Scientist: Which surface does the nanobody cover on this helix-turn-helix domain protein from Crateriforma conspicua? Here are the sequences, each numbered sequentially.

Target: MSVVTESARIGENVRVVDLEPLTVNSRKAAQLLDISPRKLQDLTAPRGPIKSVKIGRVHSYPVEHLRRYLRDLAAKTA

Starting nanobody: EVQLQESGGGLVQAGGSLRLSCAASGRTFSIAYMGWFRQAPGKEREFVAEIEWESGSTYYADSVKGRFTISRDNAKNTVYLQMNSLKPEDTAVYYCAAVQRDRLSRFYWGQGTQVTVSS

Modelled complex:
Amino acid sequence: MSVVTESARIGENVRVVDLEPLTVNSRKAAQLLDISPRKLQDLTAPRGPIKSVKIGRVHSYPVEHLRRYLRDLAAKTA
Amino acid sequence: EVQLQESGGGLVQAGGSLRLSCAASGRTFSIAYMGWFRQAPGKEREFVAEIEWESGSTYYADSVKGRFTISRDNAKNTVYLQMNSLKPEDTAVYYCAAVQRDRLSRFYWGQGTQVTVSS
């Protein structure tokens, strides 16, 4: 049984059980996609299809945007 | 690691409904997403719908929004696709897919179930 504790209610990515983070940094995004950081840069908008959220000079990747890219890729490789 | 078994396909008249099921077995504790893709003859496979396992959040291809509903039963490790208002262009083999949280790029696939919508 998954339990959400009081500590998991602010915009922090607090893992309870089997929850995915809402956003990840570029290093984690590359790891989740199993690609190099350079390849991720090439795939990131406007150069490529993955939209990120930029806070200052730092890219943050909503997991939904990574999922959209992967769903599209899975469709084309059939 | 994860095996997927689809069921519920068949022949139906345009305007009709079908419900697909996909049961997951094996290492199911780490499933992050389950969903459906379809492939018509001579066409590329296309995304249909997915559900995020823990939250129940759903996502649909534009071509099926409002007509198809994805749902899950956590206790049975089963995802469902309720397909209403079916059209001949929905004719395809429907594939269940699952993704584990530790590698989002790795898809597990079922063998597919045929859905045929006649005019």

Colleague: A mostly helical one. The binder's CDR3 meets target Leu32, Leu33 and Asp34 and, along with framework residues, covers the helix bearing Arg67, Leu70, Arg71, Ala74 and Ala75. Acidic target residues Asp18, Glu20 and Glu64 lie near the binder too. All structures here are models, so every effect on binding is a prediction.

Scientist: What does the first trial, Y59R in CDR2, do?

Colleague: It gives about as good a predicted binder, so the starting design remains the baseline. Tyr59 only grazes target Glu64 and Arg71. Arginine forms a salt bridge with Glu64 but sits near the positive Arg71, and the attraction and repulsion may cancel.

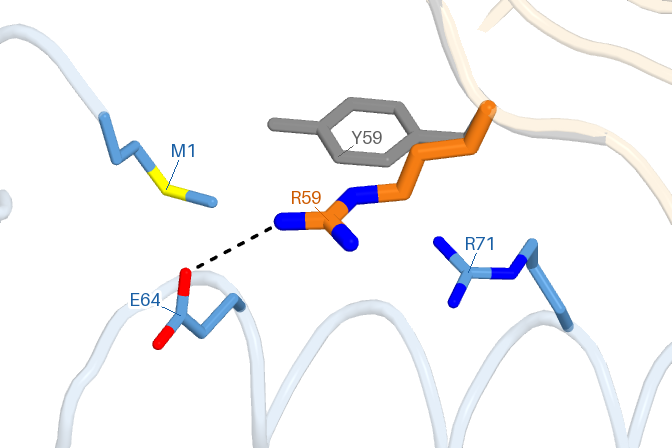
Y59R beside target Glu64 and Arg71, with the old side chain gray, the new one orange and target residues blue. The close-ups each come from a single predicted structure, whose polar contacts are dashed; a bond that most other predictions lack is treated as absent in the text.

Scientist: How about Y33Q in CDR1 with L104Y in CDR3?

Colleague: That is a far poorer predicted binder. Tyr33 lies against target Glu20 and Arg67, hydrogen-bonding to the former, while Leu104 rests on target Leu32 and bonds to it backbone to backbone. The variant has no reliable pose, so I can't tell which substitution disturbs what.

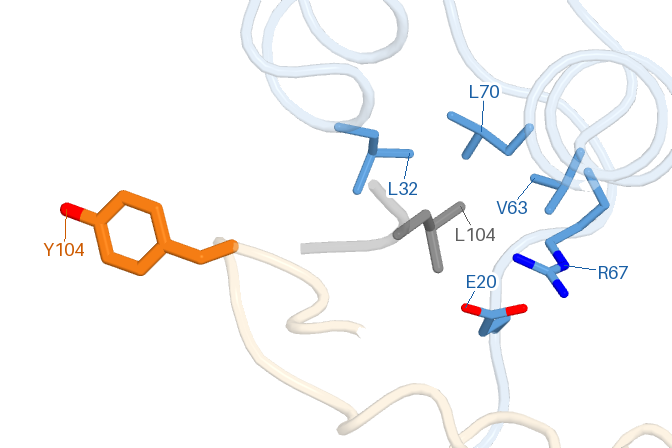
L104Y overlaid near target Leu32, Val63, Arg67 and Leu70.

Scientist: And S105A alone, in CDR3?

Colleague: The result is a poorer predicted binder. Ser105 sits against target Leu33, and alanine removes only its hydroxyl. That suggests the polar group matters even beside a leucine, though the variant's placement is too uncertain to show how.

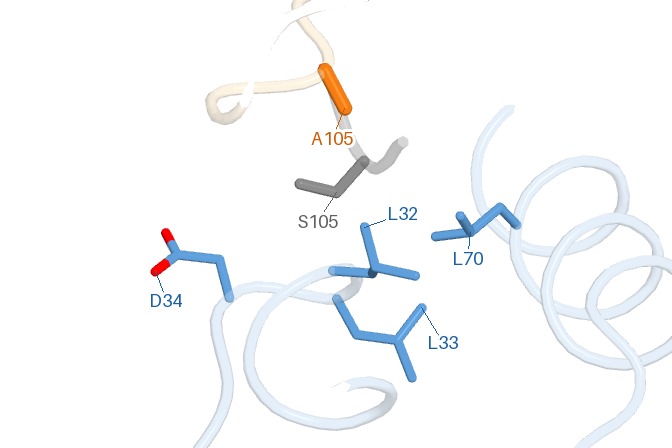
S105A overlaid near target Leu32, Leu33 and Asp34.

Scientist: What if W53V and E54S in CDR2 accompany L104Y?

Colleague: They make a poorer predicted binder. Trp53 has no consistent contact, and Glu54 lies against target Asp18, so serine should remove a repulsion. Any such relief is apparently outweighed, perhaps by the larger, more polar tyrosine at the Leu32 contact. No dependable pose emerges to check that.

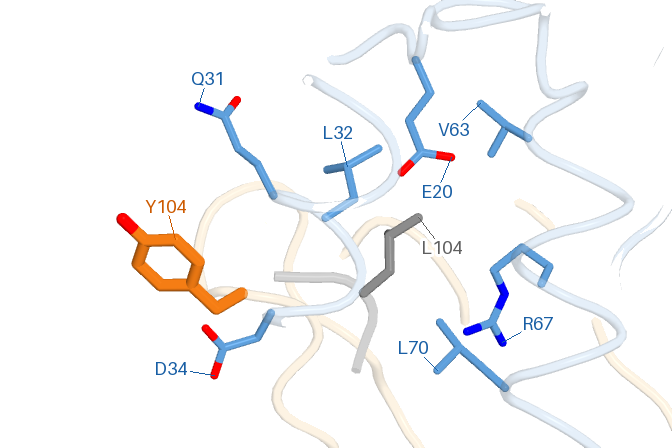
L104Y overlaid among target Leu32, Val63, Arg67 and Leu70.

Scientist: Next, A32G in CDR1 with V99R in CDR3?

Colleague: This pair is a much poorer predicted binder, with no settled pose. The binder's Ala32 brushes target Glu20, and its Val99 brushes target Arg67. Glycine could loosen the loop, and arginine would bring a bulky positive group toward another. Either could be responsible.

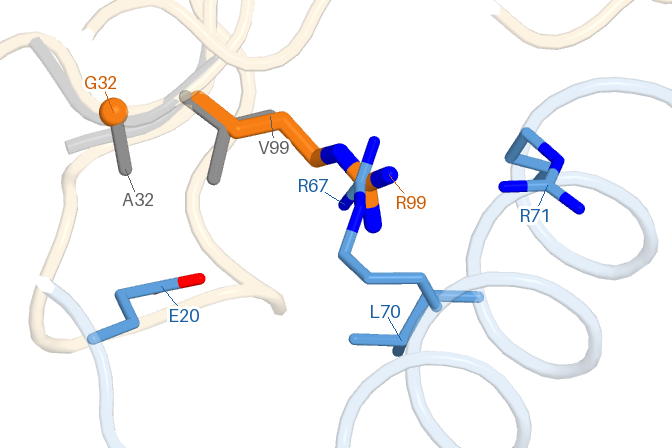
V99R and A32G overlaid near target Glu20, Arg67 and Arg71.

Scientist: What comes of combining Y59R, L104Y and S105A?

Colleague: A poorer predicted binder, whose position on the target is unclear. Both CDR3 residues that meet target Leu32 and Leu33 change. S105A already costs something alone, so this says little about the tyrosine, and whatever Arg59 offers doesn't compensate.

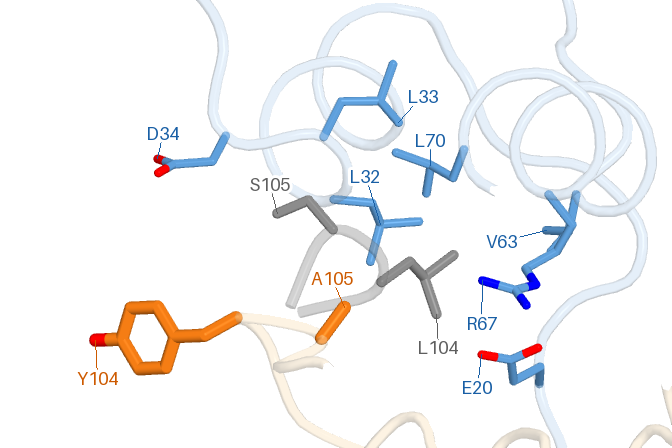
L104Y and S105A overlaid near target Leu32, Leu33 and Leu70.

Scientist: And F29V, E52D and L104F, one in each CDR?

Colleague: That variant is a poorer predicted binder. Phe29 hardly reaches target Asp18, Glu52 sits near the like-charged target Glu20, and Leu104 lies on target Leu32. Aspartate keeps the negative charge, while the other substitutions alter hydrophobic bulk. Without a trustworthy pose, the contacts don't identify the cause.

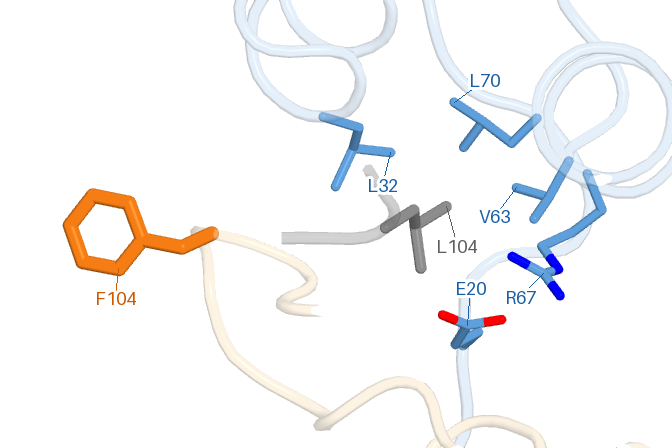
L104F overlaid near target Leu32, Val63, Arg67 and Leu70.

Scientist: What about W53V and Y59R with D102E in CDR3?

Colleague: Together they give a better predicted binder, which becomes the baseline. Arg59 lies against target Glu64 and forms the salt bridge, still near Arg71. The longer Glu102 just reaches target Gln31 and Leu32, where aspartate makes no steady contact. Neither residue at binder position 53 touches consistently. Since Y59R alone changes little, the gain seems to need at least one of its companions.

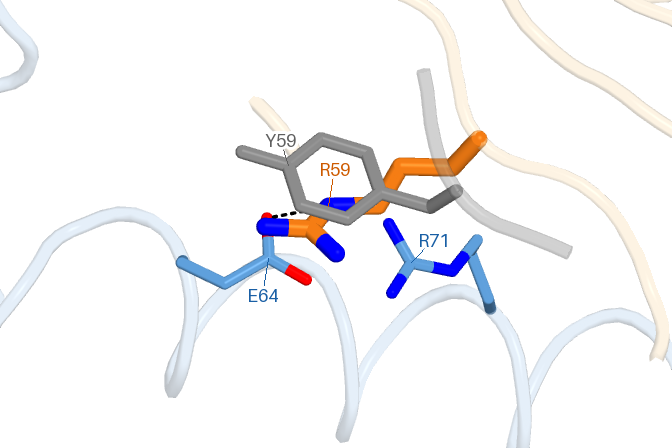
Y59R beside target Glu64 and Arg71.

Scientist: From there, how do R101K and L104F in CDR3 fare?

Colleague: They yield a far poorer predicted binder that can't be placed reliably. Arg101, which forms a salt bridge with target Asp18 in the starting design, only skims target Leu32 in this baseline. Lysine keeps the charge but offers fewer hydrogen bonds, and phenylalanine enlarges Leu104's side chain. These contacts don't explain so large a loss.

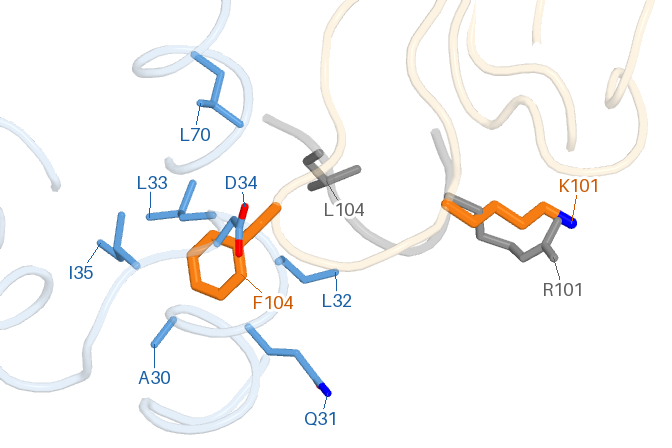
L104F and R101K overlaid near target Gln31, Leu32, Asp34 and Leu70.

Scientist: And R59N with L104W and F107R in CDR3?

Colleague: It is a much poorer predicted binder, with an unresolved pose. Asparagine can't keep the salt bridge to target Glu64, and tryptophan adds considerable bulk by target Leu32. Phe107 covers target Leu70 and Ala74, a nonpolar patch that should suit arginine badly. All are plausible costs.

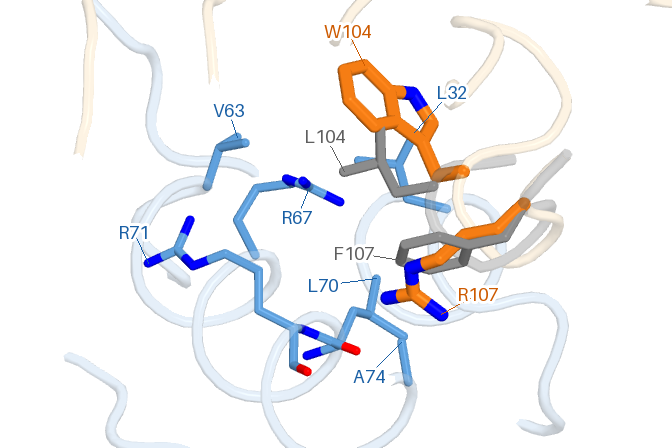
F107R and L104W overlaid near target Leu32, Arg67, Leu70 and Ala74.

Scientist: How about R59H, L104I and S105R?

Colleague: That too is a far poorer predicted binder, lacking a credible pose. In this baseline, Ser105 hydrogen-bonds to the backbones of target Leu32 and Leu33, a close fit that arginine might disrupt. Isoleucine branches beside the binder backbone that bonds to Leu32, and the mostly neutral histidine is a weak partner for target Glu64. Their effects can't be separated.

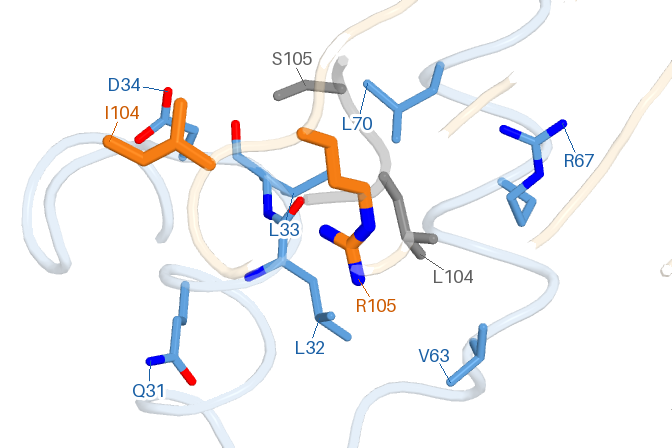
S105R and L104I overlaid near target Leu32, Leu33 and Asp34.

Scientist: What happens with Y33W and L104F?

Colleague: The variant is neither a better nor a poorer predicted binder, and the baseline stays. Tryptophan keeps Tyr33's contact with target Arg67 and adds Val63. Phe104 retains the backbone bond and packing with target Leu32, and also reaches Val63, Arg67 and Leu70. So a ring can fit there, at least alongside Trp33, but broader contact brings no net gain.

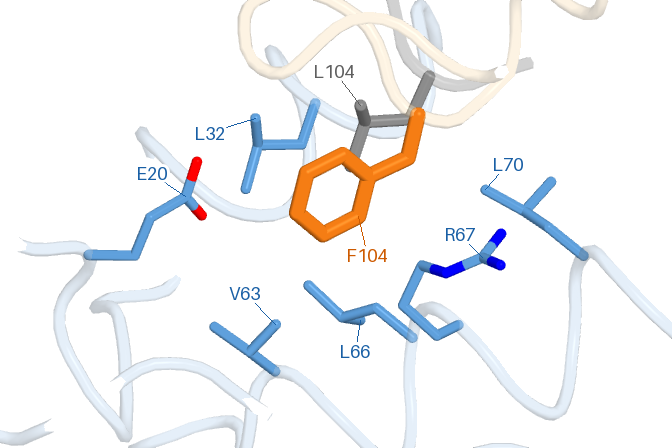
L104F among target Leu32, Val63, Arg67 and Leu70.

Scientist: And E54S with F107Y?

Colleague: This is a better predicted binder and is carried forward. Phe107 lies on target Leu70 and Ala74. Tyrosine keeps the Ala74 contact and, while no longer resting on Leu70, hydrogen-bonds to target Arg67. Glu54 has no steady contact by now, and serine merely brushes target Glu20. The new hydrogen bond is an appealing explanation, but removing a negative charge near an acidic patch may help too.

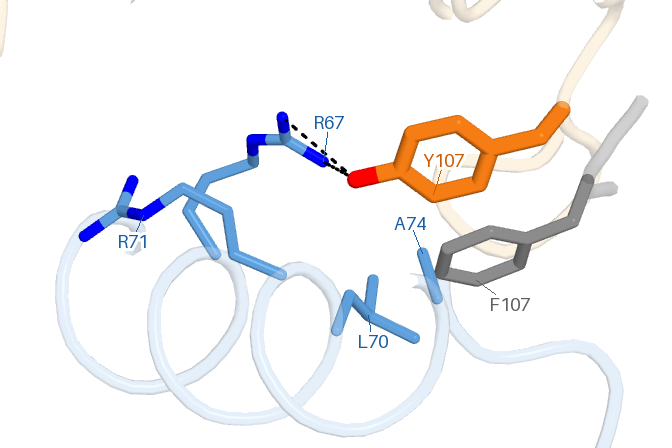
F107Y beside target Arg67, Leu70, Arg71 and Ala74.

Scientist: What do Y33F, E102D and S105A do?

Colleague: They produce a far poorer predicted binder, with no convincing pose. The ring against target Arg67 loses its hydroxyl, the residue grazing target Gln31 and Leu32 shortens, and Ser105 loses the hydroxyl that probably bonds to the backbone of target Leu33. That fits the earlier cost of S105A, though the others may contribute.

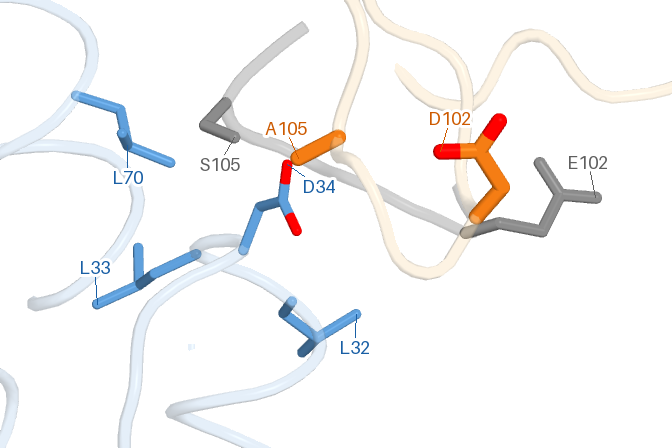
S105A and E102D overlaid near target Leu32, Leu33 and Asp34.

Scientist: And Q100D by itself, in CDR3?

Colleague: It makes a better predicted binder and joins the baseline. Neither glutamine nor aspartate touches the target consistently, so contacts don't explain the gain. An effect on loop shape or overall charge is possible.

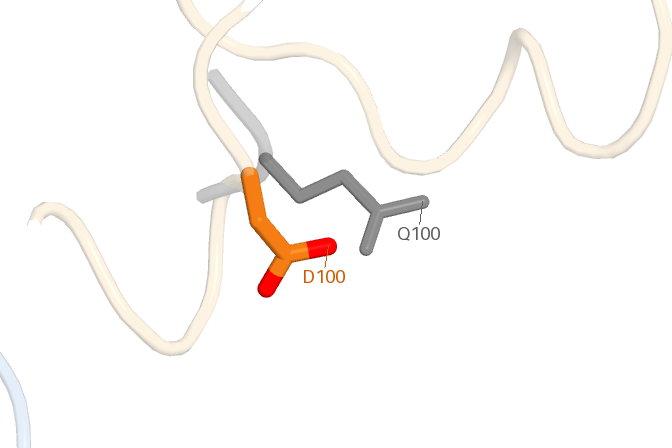
Q100D, with no target residue close enough to be drawn.

Scientist: What about Y33H, S54L and R103E?

Colleague: That set is a much poorer predicted binder. His33 still lies against target Arg67, and Leu54 meets target Asp18, where serine has no steady contact. Glu103 stays against target Asp34, as Arg103 does, but now the charges match. Repulsion is a likely cost, although the smaller ring or a leucine beside an acid could also hurt.

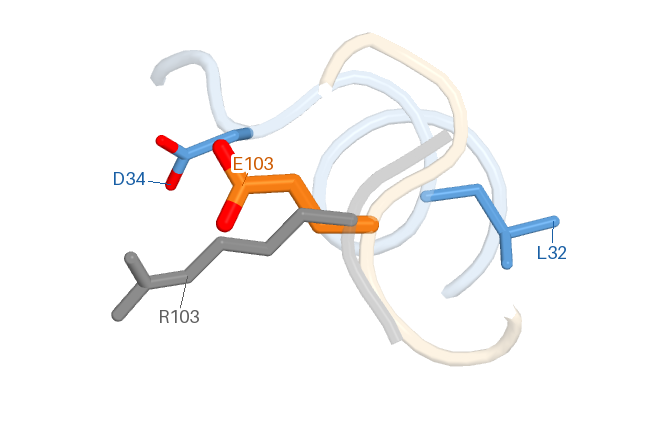
R103E beside target Leu32 and Asp34.

Scientist: Which design is best overall?

Colleague: The one carrying W53V, E54S, Y59R, Q100D, D102E and F107Y. It is a far better predicted binder than the starting design, with moderate confidence in its modelled interface.

Its sequence is: EVQLQESGGGLVQAGGSLRLSCAASGRTFSIAYMGWFRQAPGKEREFVAEIEVSSGSTRYADSVKGRFTISRDNAKNTVYLQMNSLKPEDTAVYYCAAVDRERLSRYYWGQGTQVTVSS

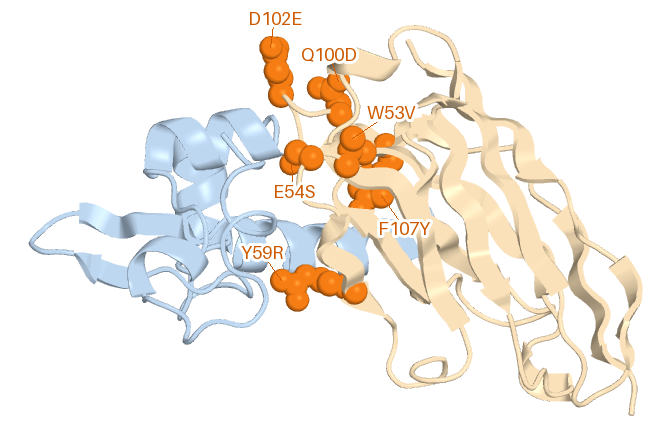
The whole final complex, with the target pale blue, the binder pale orange and side chains that differ from the start as orange spheres.

Scientist: So what does this target want from a binder?

Colleague: The predictions favor nonpolar and aromatic cover for its helix, with matching charges alongside. Binder Phe37, Phe47 and Trp109 cover target Arg71, Ala74 and Ala75, Arg45 bonds to Ala74's backbone, and Glu50 pairs with target Arg67 and Arg71, though no trial varies these. Binder Tyr33 and Val99 lie against Arg67, Tyr107 hydrogen-bonds to it, and Arg59 pairs with target Glu64.

In CDR3, they favor a hydrophobic residue at 104, with leucine sufficient, and a small hydroxyl-bearing serine at 105, both bonding to the backbone of target Leu32. Aspartate is preferred at 100, for unclear reasons. The clearest thing to avoid is alanine at 105. On weaker evidence from combined substitutions, they also disfavor arginine at binder positions 99, 105 or 107, tyrosine or tryptophan at 104, and an acid at 103 facing target Asp34.